Researcher: An arginine projects from a helix beside a hydrophobic patch on our target, a CRM domain-containing protein from Thermofilaceae. The binder is a nanobody.

The target sequence is MRGGSRLRKLLRLPQGFITARTTSQTMSSSVFQRKDVPVVNVGKKGLDEGVIEEINNILESRGIVKVKLLKNFRETYGLSPEEVAVIISQRLGAEILGVRGFVIAFRKRRAA

The starting nanobody is QVQLVESGGGLVQPGGSLRLSCAASGSPIRIYTVGWYRQAPGEQRESVASMDPFGGTKYADSVKGRFTISRDNAKNTVALQMNSLKPEDTAVYYCHASRVRGLTEYDYWGQGTQVTVSS

Predicted starting complex, target first:
């Protein structure tokens, strides 16, 4: 058995959605400064059915959403914002626009 | 790092049930996406079931309604309940755990356990 960490798969994740969001901070900064983008707070209960449904409904109706990871969420789960962004993206098929602190921005994925 | 050891495989008749278990050590699995993959002879390894840290599950279409993934964070274990087994479910089943930290995906595999569905 080959133990230890494996770095290969990161090259095949959806293109640099975290790294690209960091290097594309100008676009990410724009979305994080917009006051018209709805915010969903995520607390101790995590990504329960209600939270996921709320995020999805906003994405379907508005095309864009911010998800704020509250302090009690961060203390309960110990996951980075980048990890949570990937999980939400995989559950909903949403595109990650970026991460700023503990706020993640998503938009509705465009048809190919 | 995480070490994963599967158990519960064996020979079963069509229509039967098996419960696979995966004991994890070295790290708590509560922060991992966990899952089961399978590989039949001459086939590529395919995802069977997965569960993210918040309990969201995904299943291959071929097993929906028959297989159930679960985890027990206190015991650091993952399970796959397999009901209504068919000959096409015959494969080596692998426990899998993964986590993304920054730009790096870390993943770990068990050694596999054989499941054979035959009369």
């Amino acid at each position: 058995m080959r133990g230890g960490s494996r770095l290969r798969k990161l090259l095949r994740l959806p293109q640099g959605f975290i790294t690209a969001r960091t290097t594309s901070q100008t676009m990410s900064s724009s979305v994080f400064q917009r006051k018209d983008v709805p915010v969903v707070n995520v607390g101790k209960k995590g990504l329960d059915e209600g939270v996921i449904e709320e995020i999805n409904n906003i994405l379907e109706s508005r095309g864009i959403v911010k998800v704020k990871l509250l302090k009690n969420f961060r203390e309960t789960y110990g996951l980075s914002p980048e990890e949570v962004a990937v999980i939400i993206s995989q559950r909903l098929g949403a595109e990650i626009l970026g991460v700023r602190g503990f706020v993640i921005a998503f938009r509705k994925r465009r048809a190919a | 790092q995480v070490q994963l050891v599967e158990s519960g495989g064996g020979l079963v008749q069509p229509g039967g049930s098996l419960r696979l278990s995966c004991a994890a050590s070295g790290s708590p699995i509560r922060i991992y996406t966990v899952g089961w993959y399978r590989q039949a002879p001459g086939e590529q390894r395919e995802s069977v079931a997965s569960m993210d840290p918040f309990g969201g599950t995904k299943y291959a279409d071929s097993v929906k309604g028959r297989f159930t993934i679960s985890r027990d964070n206190a015991k650091n274990t993952v399970a796959l309940q397999m009901n209504s087994l068919k000959p096409e479910d015959t494969a080596v089943y692998y426990c899998h755990a993964s986590r993304v930290r920054g730009l790096t995906e870390y993943d770990y595999w068990g050694q596999g356990t054989q499941v054979t569905v035959s009369s």

How do they meet?

Modeller: That arginine is R91, numbering each chain sequentially rather than by an antibody scheme. It pairs with D52 in the binder's CDR2 loop, while neighboring P53 and F54 cover the patch around target L79 and I87. CDR1 also touches L79, and CDR3 reaches target K9 and E83. All structures here are modelled, and every effect on binding is an estimate untested by experiment.

Researcher: Binder D52 lies against target I87 as well as forming that salt bridge. What does D52S do?

Modeller: It brings a large predicted loss, and the nanobody can no longer be placed reliably. Serine is shorter and uncharged, so the likely cause is the missing partner for R91.

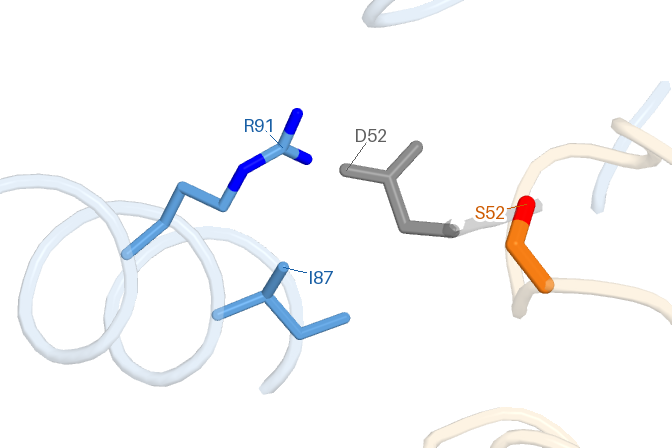
D52S near target I87 and R91, with the old side chain gray, the new one orange and target residues blue. These views use one predicted model apiece and draw its polar contacts as dashes; the description keeps to bonds found in a majority of the models.

Researcher: In CDR3, E105 rests against target K9. How does E105W fare?

Modeller: Predicted affinity is higher, and this design becomes the current lead. Tryptophan keeps the K9 contact and adds target L13 and V86. Its broad ring probably covers nonpolar surface that glutamate suits poorly.

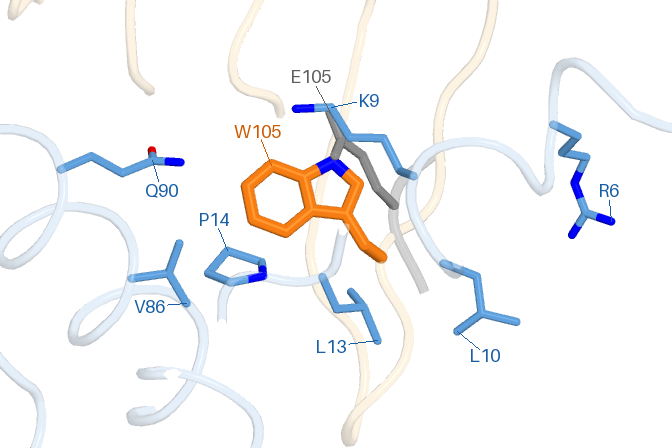
E105W with target residues including K9, L13 and V86.

Researcher: G102 in the same loop only grazes target E82. What about G102I?

Modeller: That is computed to be unfavorable. Isoleucine finds no lasting partner on the target, and may restrict a backbone that benefits from glycine's flexibility.

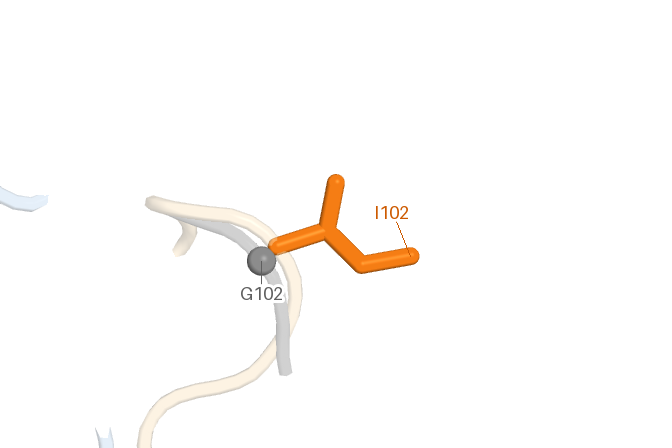
G102I, with no target residue close enough to be drawn.

Researcher: Suppose G102I comes with R30W and F54Y. R30 in CDR1 has no stable target contact. Binder F54 nestles among target G46, L47, F73, Y77, L79 and I87, and its backbone hydrogen-bonds to R91.

Modeller: Predicted affinity is much lower, with no dependable binding arrangement. Tyrosine's hydroxyl may be awkward in that hydrophobic pocket, but G102I already carries a cost alone, and the contributions cannot be separated.

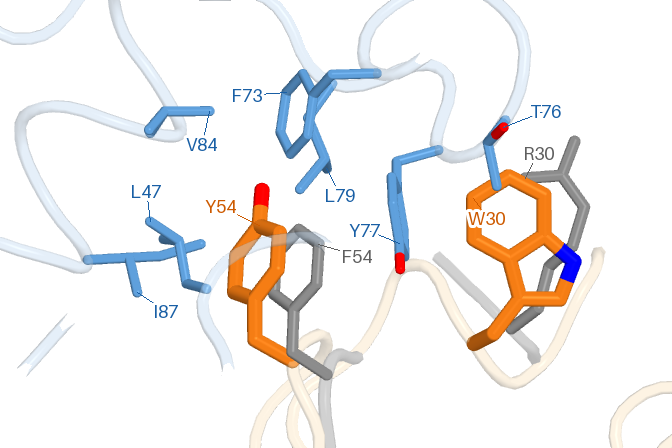
F54Y and R30W with target residues including L47, F73, Y77 and L79.

Researcher: K58 in CDR2 donates a hydrogen bond to the backbone of target Q90. What happens with K58F?

Modeller: Predicted affinity is essentially unchanged, so the current lead keeps lysine. Phenylalanine makes no persistent contact, but the binder shifts, bringing its W105 against target L10 and its D107 into a salt bridge with target R8. These may offset the lost bond.

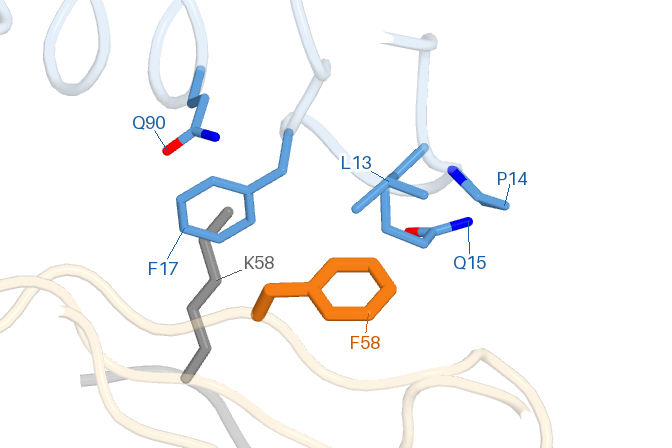
K58F with target residues including L13, F17 and Q90.

Researcher: Back to binder F54, in the pocket lined by target L47, F73, Y77, L79 and I87. What does F54I give?

Modeller: A large predicted loss. Isoleucine retains only L47 and I87. It is hydrophobic too, but branches right next to the backbone, a shape that seems unable to reach the pocket's aromatic residues.

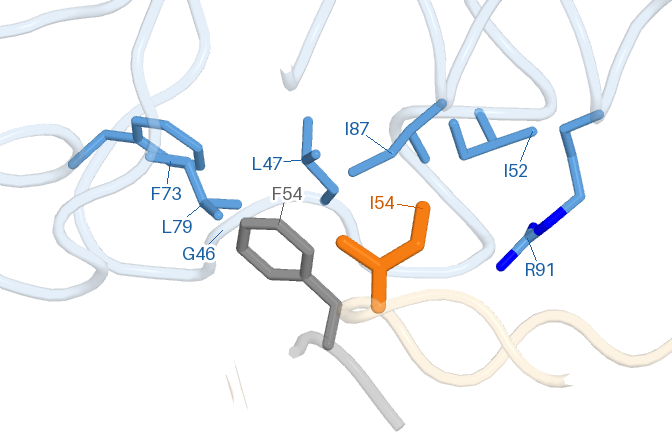
F54I with target residues including L47, F73, L79 and I87.

Researcher: R99 in CDR3 forms a salt bridge with target E83. How does R99Y compare?

Modeller: Its predicted affinity is lower. The binder moves and tyrosine merely brushes E83, which suggests that a neutral ring is a poor substitute for a positive charge opposite this glutamate.

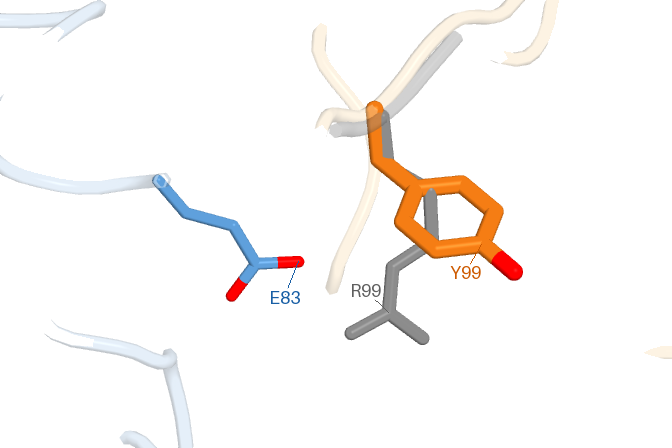
R99Y beside target E83.

Researcher: And R30H, where the binder's arginine has no regular partner on the target?

Modeller: The mutation is computed to be unfavorable. Histidine has no partner either, but the nanobody repositions and its I31 leaves target L79. The effect may be indirect, since contacts at position 30 do not explain it.

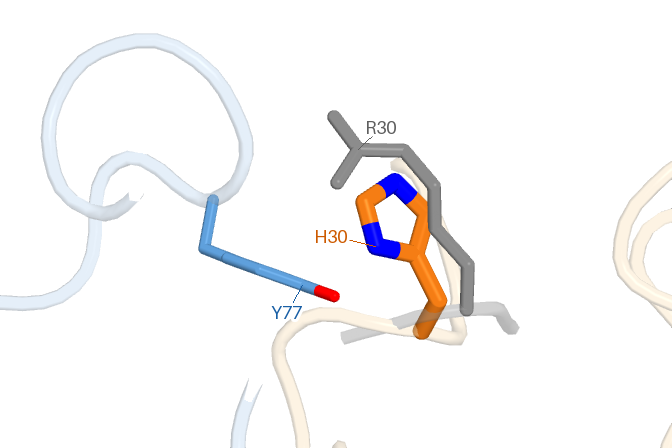
R30H with target Y77.

Researcher: Take F54P, G56E and Y106M together. Binder F54 fills the pocket, G56 in CDR2 skims target R91, and Y106 in CDR3 has no settled contact.

Modeller: The combination is computed to be strongly unfavorable, and no trustworthy placement emerges. Proline could both leave the pocket underfilled and distort CDR2, though the other mutations may contribute.

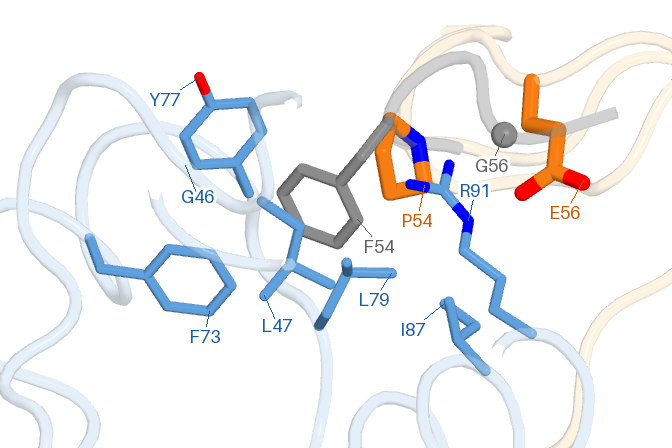
F54P and G56E with target residues including L47, F73, I87 and R91.

Researcher: What about G56S, W105R and Y106L? Binder W105 lies against target K9, L13 and V86, whereas G56 just reaches R91 and Y106 holds nothing consistently.

Modeller: The predicted loss is large. S56 presses against target R91, neither R105 nor L106 engages steadily, and binder K58 loses its bond to target Q90. Giving up tryptophan's packing is a plausible cause, but this design does not isolate it.

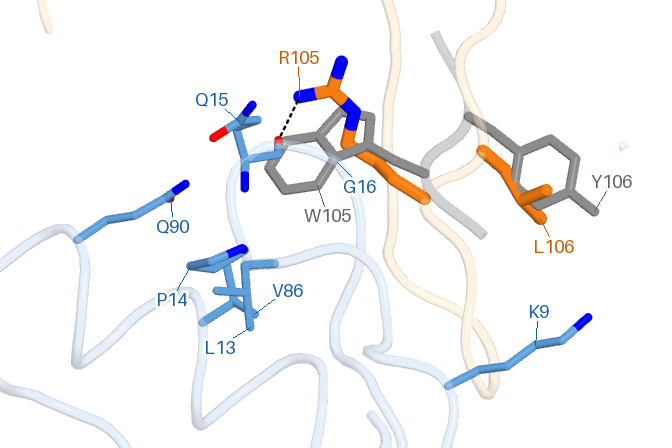
W105R and Y106L with target residues including K9, L13 and V86.

Researcher: Another design combines G56D, R99N and Y106E. Of the old residues, only R99 is firmly engaged, through its salt bridge with target E83.

Modeller: Predicted affinity is far lower, and the complex is too uncertain to assign contacts. Asparagine cannot replace that salt bridge, and the more negative binder may be poorly matched to target E82 and E83.

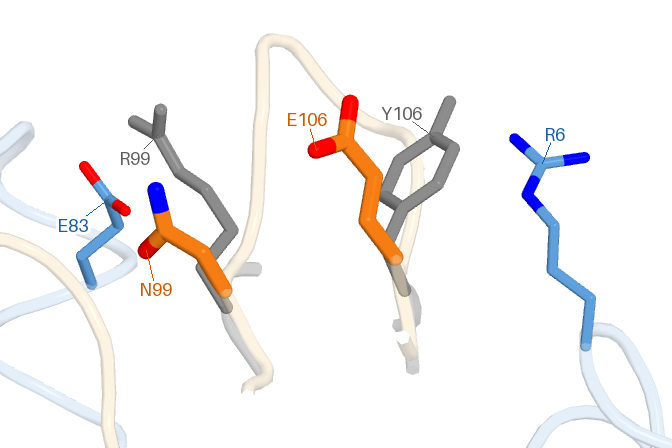
R99N and Y106E laid onto the earlier design's pose, with target R6 and E83.

Researcher: L103 in CDR3 leans on target F17. What follows from L103W?

Modeller: A large predicted gain, making this the current lead, with E105W retained. The binder settles differently, and W103 lies against target Q25, E82, A85, V86, I96 and V99, while its backbone hydrogen-bonds with T23. The larger ring appears to span a mostly nonpolar surface where helix meets strand.

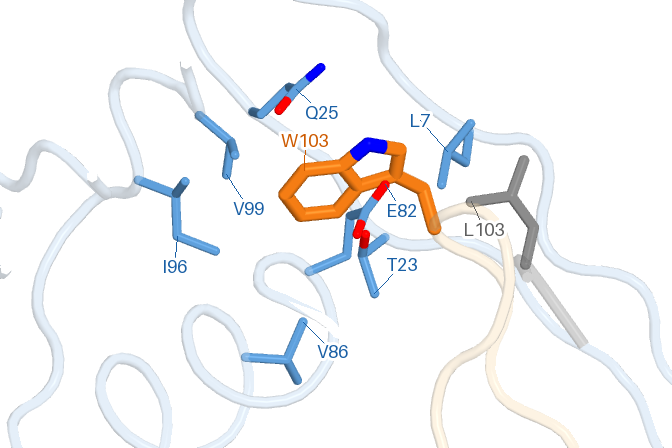
L103W with target residues including T23, E82, V86, I96 and V99.

Researcher: Binder G56 still makes only glancing contact with target R91. What does G56S do alone?

Modeller: It gives a predicted loss. Serine hardly engages R91, and the bond from binder K58 to target Q90 disappears, as in the earlier combination containing G56S. Glycine may permit a loop shape that positions K58.

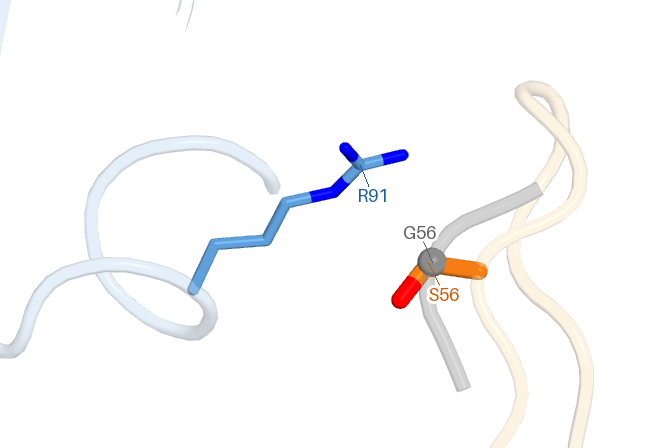
G56S beside target R91.

Researcher: T104 sits between the CDR3 tryptophans, lightly touching target A20, R21 and T22. And T104Q?

Modeller: It is computed to be roughly neutral and is not kept. The binder shifts, glutamine grazes target L10, and W103 loses target Q25. Neither side chain at 104 seems to contribute much.

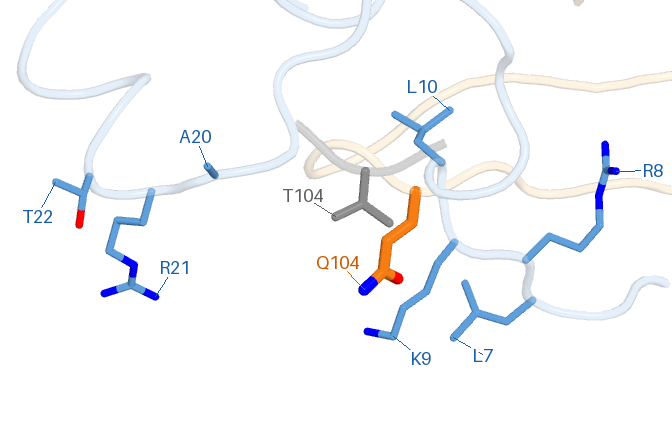
T104Q with target residues including L10, A20, R21 and T22.

Researcher: Consider F54Y, T104A and D107P. Binder F54 occupies its pocket and T104 is peripheral. D107 now has a salt bridge to target R21 and hydrogen bonds to T19, including one between backbones.

Modeller: Together they produce a large predicted loss, leaving no credible docked arrangement. Proline lacks both aspartate's charge and a backbone NH, and tyrosine may bury a hydroxyl. Both designs containing F54Y fare poorly, but neither tests it alone.

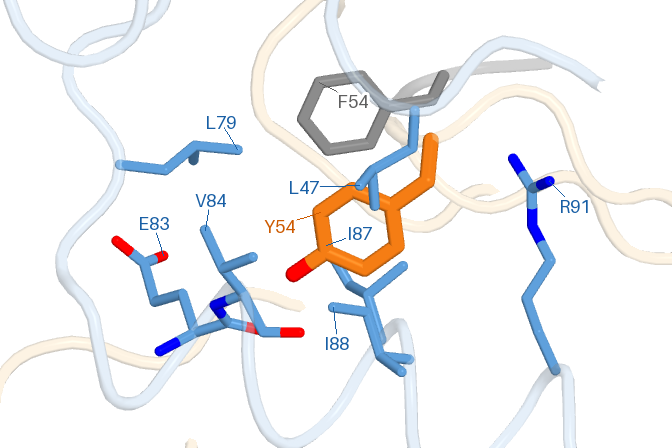
F54Y laid onto the earlier design's pose, with target residues including L47, L79 and I87.

Researcher: How about I31F, Y106I and D107S? I31 in CDR1 contacts target L79, binder Y106 now rests on target A20, and D107 has those links to T19 and R21.

Modeller: This design is computed to be favorable, and all three mutations enter the current lead. F31 covers target G78 as well as L79, while I106 and S107 only brush target R6. As the binder moves, W103 gains target I18 and gives up Q25 and A85. Broader CDR1 packing or a reseated CDR3 could outweigh the lost polar bonds, but no single mutation can take the credit.

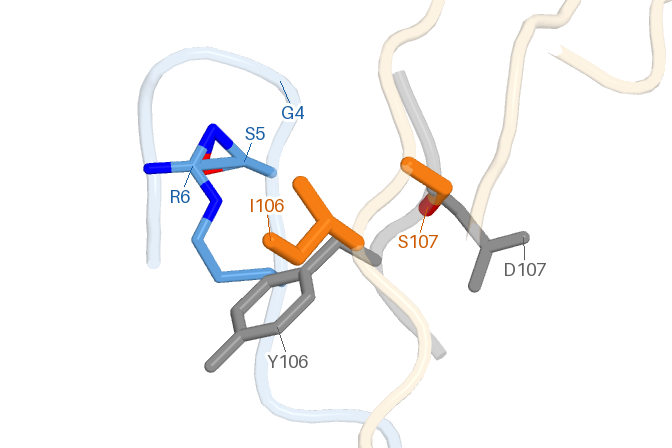
D107S and Y106I near target G4, S5 and R6, with the old binder laid onto the new pose.

Researcher: Within CDR3, R99 pairs with target E83, S107 skims target R6, and Y108 lies against that same arginine. What do R99H, S107R and Y108R do?

Modeller: Predicted affinity is lower. In the shifted complex, H99 scarcely reaches E83, R107 grazes target P14, R108 has no stable contact, and W103 loses target I18. The missing salt bridge probably matters, as with R99Y, and the new arginines may also be repelled by the target's basic N-terminal stretch.

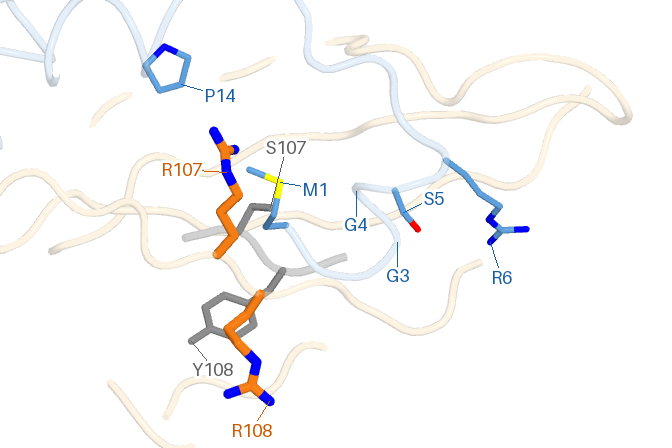
S107R and Y108R with target residues including G4, R6 and P14.

Researcher: Binder F54 still contacts target G46, L47, F73, Y77, L79 and I87. What is the effect of F54L?

Modeller: Predicted affinity stays about level, and the current lead keeps phenylalanine. Leucine holds all those contacts except G46, although binder F31 loses target L79. Branching farther from the backbone than isoleucine probably lets it reach across the pocket, so an aromatic ring seems optional.

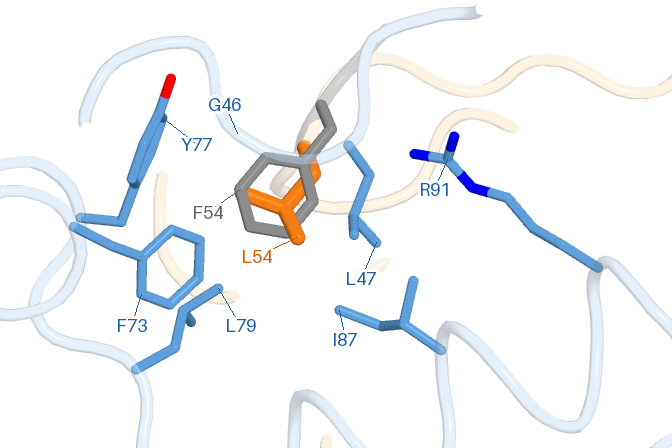
F54L with target residues including L47, F73, Y77, L79 and I87.

Researcher: Which design comes out best overall?

Modeller: The one carrying I31F, L103W, E105W, Y106I and D107S. It shows a large predicted gain over the start and has a confidently modelled interface.

Its sequence is QVQLVESGGGLVQPGGSLRLSCAASGSPIRFYTVGWYRQAPGEQRESVASMDPFGGTKYADSVKGRFTISRDNAKNTVALQMNSLKPEDTAVYYCHASRVRGWTWISYWGQGTQVTVSS

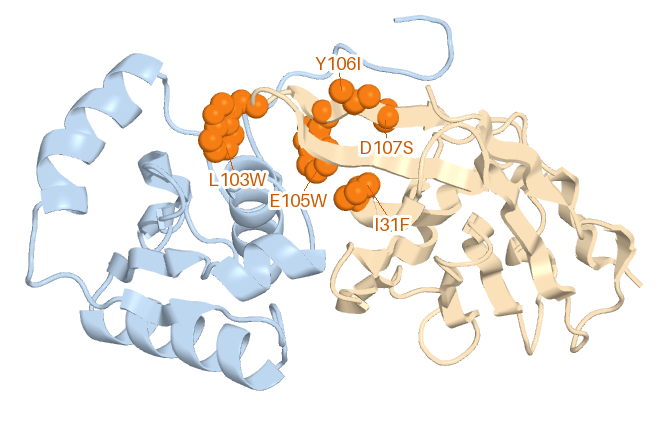
The whole final complex, with the target pale blue, the binder pale orange and side chains that differ from the start as orange spheres.

Researcher: What does this target want from a binder?

Modeller: The predictions favor well-fitted hydrophobic side chains flanked by complementary charges. Binder position 54 suits phenylalanine or leucine in the target pocket formed by L47, F73, Y77, L79 and I87, with binder P53 and F31 alongside. In CDR3, they favor tryptophan at 103, against target V86, I96 and V99, and at 105, which ends up against target R8, V86 and Q90. They also favor aspartate at 52 facing target R91, and arginine at 99 facing target E83.

They argue against removing those charges, putting isoleucine at binder position 54 or histidine at 30, and replacing the glycines at 56 and 102. Tyrosine or proline at 54 and extra arginines in CDR3 look risky too, though that evidence comes only from combined mutations. Binder positions 58 and 104 appear more tolerant, judging from a single substitution at each.